# Fitting a minibinder to ribosomal RNA large subunit methyltransferase H

How does a small helical protein cover a surface where aromatic and aliphatic side chains sit among charged ones? Burying the greasy groups pays, while stripping water from their polar neighbors has a cost. That is the problem posed by our target, ribosomal RNA large subunit methyltransferase H.

Target sequence: MIRLLACGSMKEKWMRDGMHEYAKRIQSYDKLEIIEVPDEKAPENNSEAQNEKVKEKEGQRLLNRIKADEFVILLDLAGKTMDSVELSEEIDALHTQGKSKIDFVIGGSLGVSKDLIARADHRWCLSKNTFPHQLCRIIVLEQIYRAFRILHHEPYHK

Starting minibinder, 66 residues: NVPDNPDDIDWDLYPDDPILMLDVFLRSRHQGAGDRGARSRLLARFYEEMAKFERRQRRKERRRRQ

A model of the two together, with the target as the first chain:
Amino acid sequence: MIRLLACGSMKEKWMRDGMHEYAKRIQSYDKLEIIEVPDEKAPENNSEAQNEKVKEKEGQRLLNRIKADEFVILLDLAGKTMDSVELSEEIDALHTQGKSKIDFVIGGSLGVSKDLIARADHRWCLSKNTFPHQLCRIIVLEQIYRAFRILHHEPYHK
Amino acid sequence: NVPDNPDDIDWDLYPDDPILMLDVFLRSRHQGAGDRGARSRLLARFYEEMAKFERRQRRKERRRRQ
């Protein structure tokens, strides 16, 4: 089972359609669940301390949806990069180890809380360049789909 | 096929098909490994093209309701 946990709603129709398309493609390989938690409002004039509280609240909402027996891959700019072959090998290794519940977690626009980082089993840097956090969902889903195509030796990855 | 240089993508080949536009973006991002400038330009151009698509869809929806 793959779960994608993200903070905030998808505002643009093309983003929701893209997310659903790649989610549908993944379901040929594994059960997929997408979980959205509410984001917190963060005015531009917030202090650093106020923004940390926003991240803490969003992080707790995500953590409340995560069970202790789930393997957590946190999207984090401070994490390690991983190419598509490496992601495919990690998913395969987790399944072989009997860790069949894998959570991909995307924080809000301000970043990830300390409690999320502490829970993470793997911190994954998707790109050193920042993306809008909503587009990151579609990129992560496409990377998961690509990883399954690699594992099944099916044409998609170059 | 997606061009090796993302700057060479002819986005006019994909009008009104947001899934195909997204596929082109995602494959082009993958092929451009190691060139951060090209990746940044690709992202900016992709968002510009999606904004154009959304405006076309809103105009079509308004005309259909009239």

Every structure and binding outcome here is a computational prediction, not a measurement. Each mutant is built on and compared with the reference, the best design so far, and its mutations carry forward only if it becomes the new reference.

## P18E

Problem: Binder Pro18, in helix 1, grazes target Trp14. Can glutamate take its place?

Solution: Predicted binding is much weaker, and no reliable complex emerges. Proline's rigid, nonpolar ring may shape the helix beside the tryptophan.

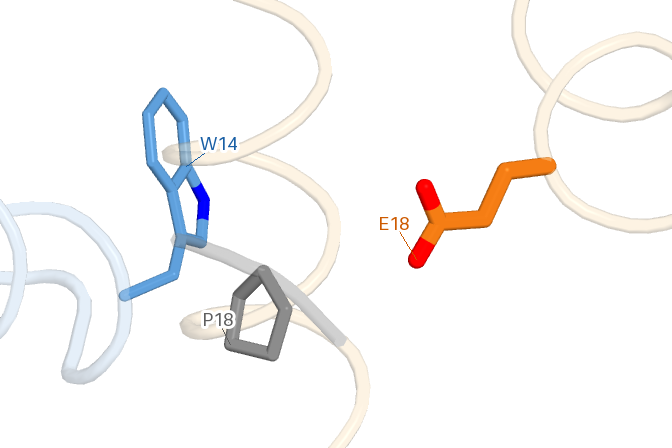
P18E overlaid on the reference pose near target Trp14, with the old side chain gray, the new one orange and target residues blue. These views use one predicted model apiece and draw its polar contacts as dashes; the discussion ignores those that don't recur across predictions.

## Y47M

Problem: In helix 2, binder Tyr47 rests against target Trp14 and Pro132. What does methionine do here?

Solution: The mutant outperforms in silico and becomes the reference. Met47 keeps only the Pro132 contact. A flexible chain may fit more easily, but the contacts alone do not explain the gain.

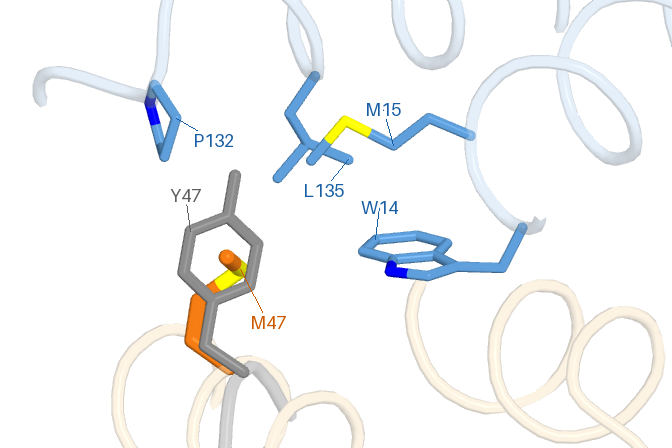
Y47M with target Trp14, Met15, Pro132 and Leu135.

## D23G

Problem: Binder Asp23, in helix 1, hydrogen-bonds to target Tyr22 and forms a salt bridge with target Arg25. What happens with glycine?

Solution: The mutation is predicted to be strongly deleterious, leaving the binder's placement uncertain. Glycine can make neither side-chain interaction and probably loosens the helix too.

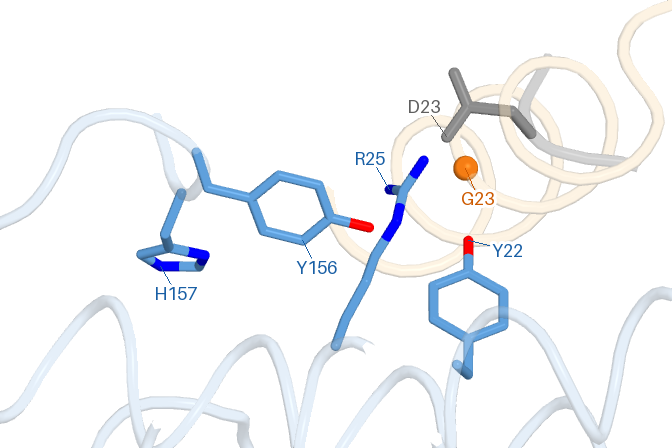
D23G with target Tyr22 and Arg25.

## L22Q

Problem: Binder Leu22, in helix 1, lies against target Gly18, Tyr22 and Ile138. Does glutamine suit this spot?

Solution: It underperforms badly in silico, with no convincing bound arrangement. Burying a polar amide on this largely nonpolar patch is the likely cost.

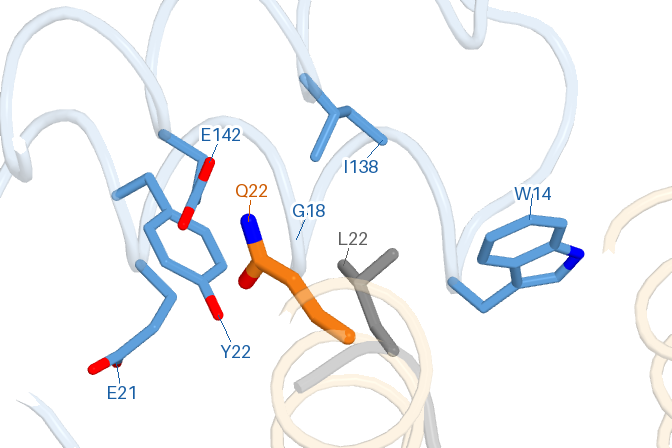
L22Q overlaid on the reference pose near target Gly18, Tyr22 and Ile138.

## L26K

Problem: A turn along, binder Leu26 touches target Tyr22, Ile139 and Glu142. How does lysine fare beside that acid?

Solution: Predicted binding is far weaker, and the docking is unreliable. Any charge pairing apparently cannot replace leucine's hydrophobic fit.

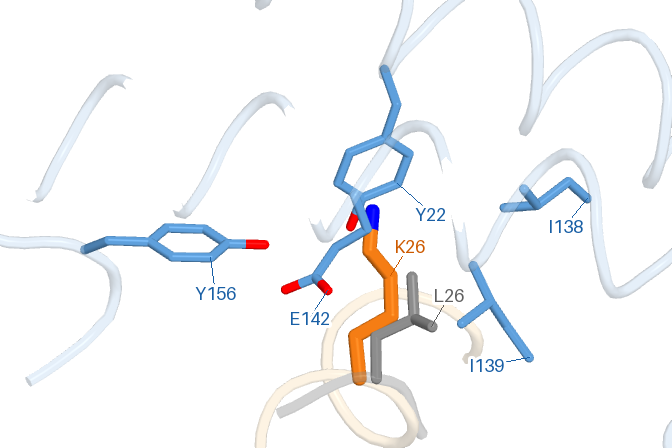
L26K overlaid on the reference pose near target Tyr22, Ile139 and Glu142.

## G32N+F53Y

Problem: Binder Gly32, in helix 1, has no lasting target contact, while binder Phe53, in helix 2, brushes target Trp14. What do asparagine and tyrosine change?

Solution: Predicted binding is much stronger, making this the reference. Asn32 still lacks a steady partner and Tyr53 still only brushes Trp14, but target Asn129 gains hydrogen bonds with binder Ser40 and the backbone of binder Arg36. The effect may be indirect, and neither mutation can be credited alone.

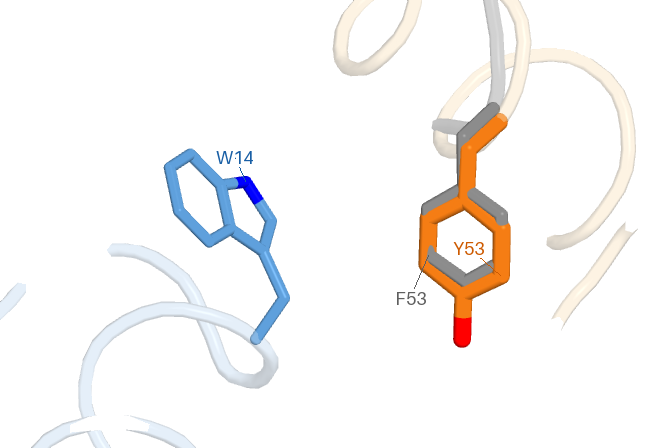
F53Y with target Trp14.

## M50W+E54L

Problem: In helix 2, binder Met50 and Glu54 both contact target Trp14. Glu54 also hydrogen-bonds to it and touches the like-charged target Glu12. How do tryptophan and leucine compare?

Solution: The pair is predicted to be highly deleterious, yielding no trustworthy complex. Crowding, the missing hydrogen bond or both could be responsible.

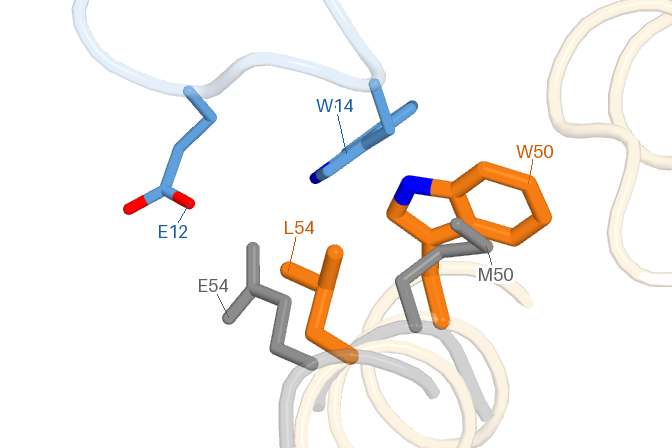
M50W+E54L with target Glu12 and Trp14.

## P18S

Problem: Binder Pro18 now sits against target Trp14. Will a small, uncharged serine serve?

Solution: This mutant greatly underperforms in silico and cannot be placed with confidence. Since glutamate fares similarly, losing proline seems to matter more than adding charge.

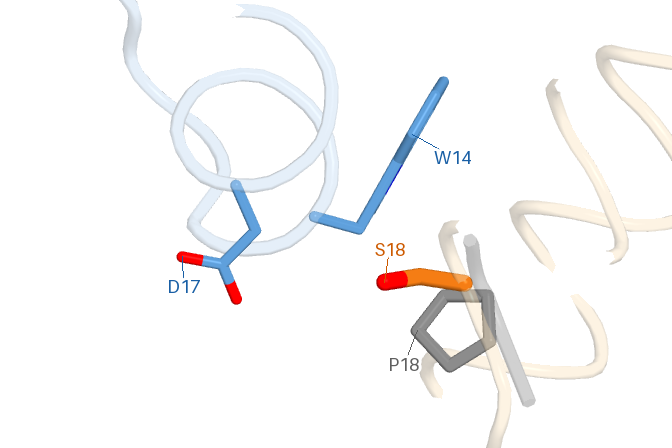
P18S overlaid on the reference pose near target Trp14 and Asp17.

## L26V

Problem: Binder Leu26 spans target Tyr22, Ile139 and Glu142. What about valine, another hydrophobe?

Solution: Predicted binding is weaker. Val26 reaches only Glu142, and binder Arg36 loses its backbone hydrogen bond to target Asn129, although binder Arg29 gains contact with target Phe131. Taken with lysine, this suggests that both reach and hydrophobicity count.

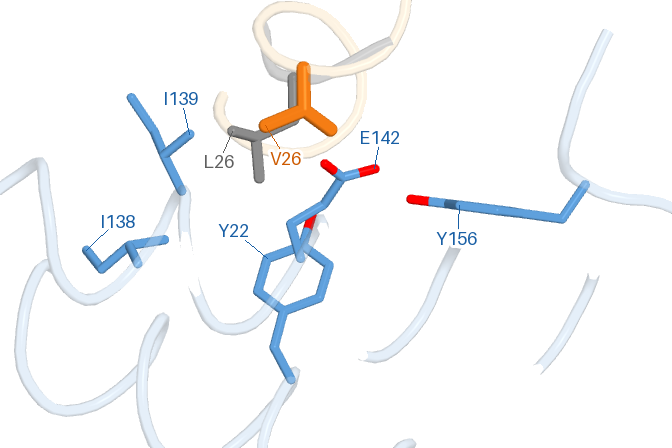
L26V with target Tyr22, Ile139 and Glu142.

## I19N

Problem: Binder Ile19, in helix 1, leans on target Asp17 and Glu21. Is polar asparagine a match for these neighbors?

Solution: The mutation is predicted to be strongly deleterious. Asn19 merely skims Asp17, and binder Arg36 loses its backbone bond to target Asn129. Isoleucine probably covers the carbon portions of the acidic residues better.

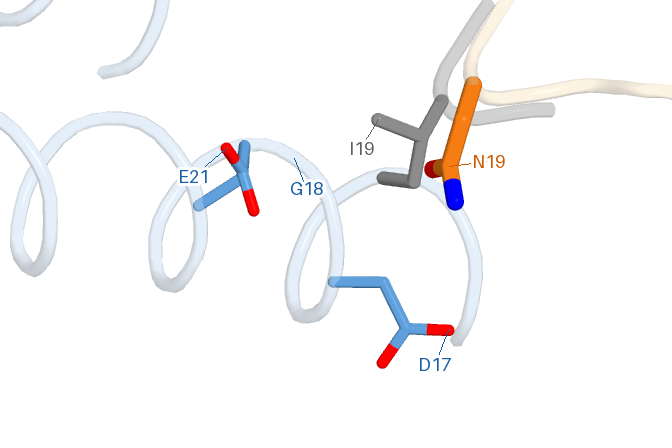
I19N with target Asp17, Gly18 and Glu21.

## F46W

Problem: Binder Phe46, in helix 2, meets target Trp14. What does a larger ring system bring?

Solution: Much weaker predicted binding. Trp46 touches target Trp14 and Leu135, but binder Arg36 and Ser40 lose hydrogen bonds to target Asn129, and binder Leu43 leaves target Pro132. The extra bulk may lever helix 2 off that loop.

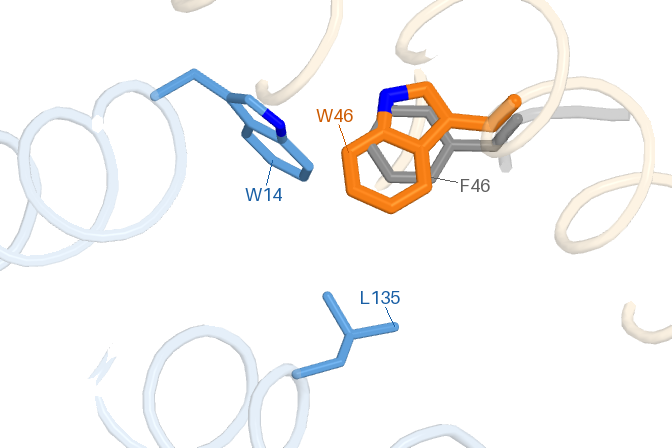
F46W with target Trp14 and Leu135.

## R39V

Problem: Binder Arg39, in helix 2, makes glancing contact with target Ser127 and Asn129. How does valine do?

Solution: The mutation is predicted to be beneficial and joins the reference. Val39 nestles against target Asn129 and Phe131. Binder Phe25 and Arg29 also gain contact with Phe131, and Phe25 with target Ile139. A compact hydrophobe seems to seat the loop better, although binder Leu22 loses target Tyr22 and binder Arg36 gives up a hydrogen bond to Asn129.

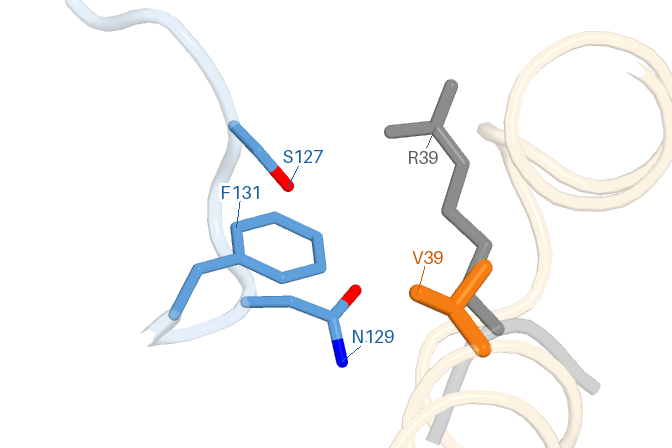
R39V with target Ser127, Asn129 and Phe131.

## R27Y

Problem: Binder Arg27, in helix 1, touches and hydrogen-bonds to target His157. What follows a switch to tyrosine?

Solution: Predicted binding is about the same, so the reference stands. Tyr27 only grazes target Lys158, while binder Phe25 and Glu54 lose packing against target Ile139 and Glu12, respectively. The His157 bond appears dispensable.

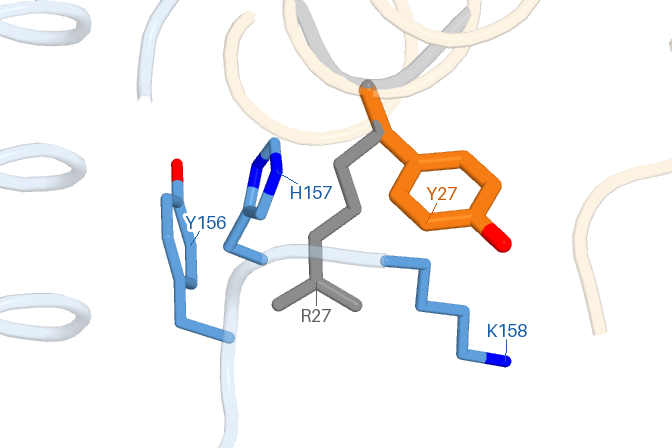
R27Y with target Tyr156, His157 and Lys158.

## R36Y

Problem: Binder Arg36, in helix 2, lies along target Lys128 and Asn129, hydrogen-bonding to the Lys128 backbone and, through its own backbone, to Asn129. Can tyrosine substitute?

Solution: The swap is predicted to be neutral and is not kept. Tyr36 loses the Lys128 bond but retains the packing and the backbone bond, which may be all this position needs.

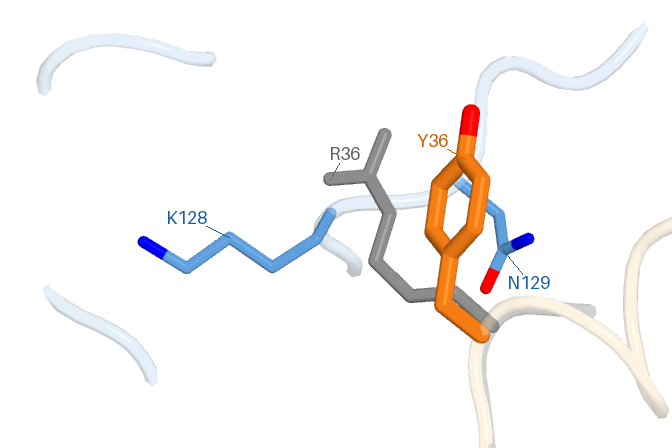
R36Y with target Lys128 and Asn129.

## S40D

Problem: Binder Ser40, in helix 2, hydrogen-bonds to target Asn129. Does aspartate make a difference?

Solution: The mutant roughly ties in silico, and serine stays. Asp40 also bonds to Asn129, which likely explains the tie, while binder His30 gains a hydrogen bond to target His157.

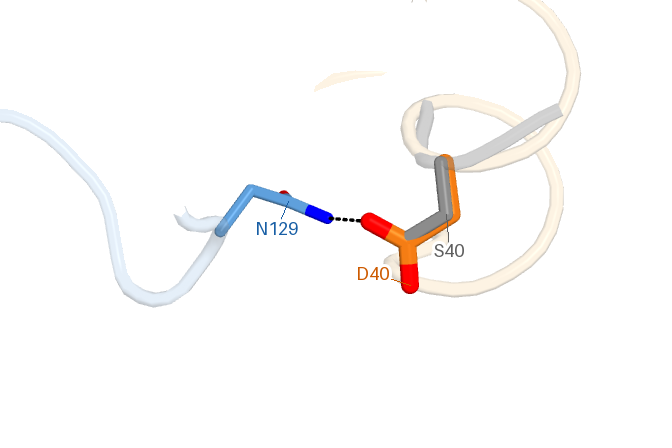
S40D with target Asn129.

## H30Y+E54K

Problem: Binder His30, in helix 1, rests on target Arg146, and binder Glu54 hydrogen-bonds to target Trp14 beside target Glu12. What comes of a tyrosine plus a charge reversal?

Solution: Predicted binding is far weaker, with no dependable binding mode. Both mutants that replace Glu54 do poorly, hinting that its hydrogen bond outweighs the repulsion, but neither isolates that position.

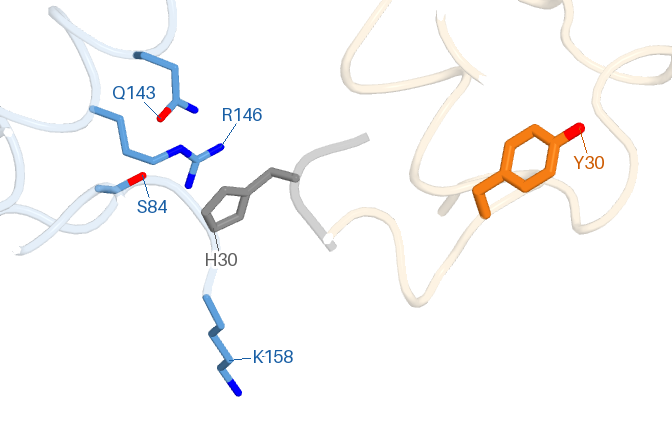
H30Y overlaid on the reference pose near target Ser84, Gln143, Arg146 and Lys158.

## What this target wants

The best design carries G32N+R39V+Y47M+F53Y. Its interface is confidently modelled, and its predicted binding is much stronger than the starting design's.

Final sequence: NVPDNPDDIDWDLYPDDPILMLDVFLRSRHQNAGDRGAVSRLLARFMEEMAKYERRQRRKERRRRQ

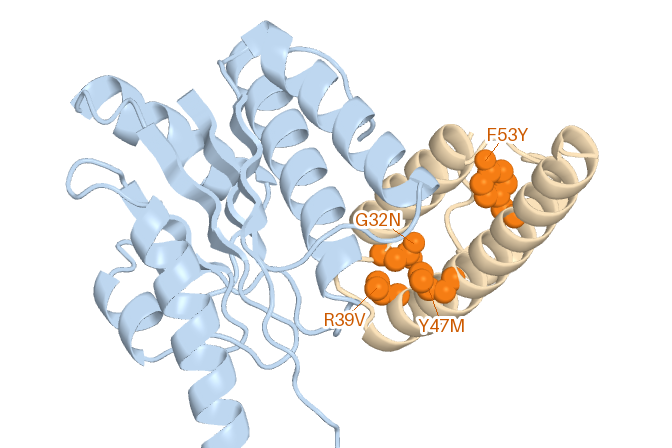
The final complex, with the target pale blue, the binder pale orange and side chains changed from the start as orange spheres.

On binder helix 1, the predictions favor proline at 18, aliphatic Ile19, Leu22 and Leu26 against the target's helices, and Asp23 paired with target Tyr22 and Arg25. Polar replacements at those nonpolar positions, a shorter chain at 26 and glycine at 23 are best avoided.

On helix 2, they favor a compact hydrophobe at 39 against target Phe131, methionine over tyrosine at 47, and hydrogen bonds to target Asn129. Binder Asn32 and Tyr53 are supported only as a pair, while positions 27, 36 and 40 tolerate the alternatives tried. Around target Trp14, the predictions favor keeping binder Phe46 over a bulkier tryptophan and, less certainly, retaining Met50 and Glu54.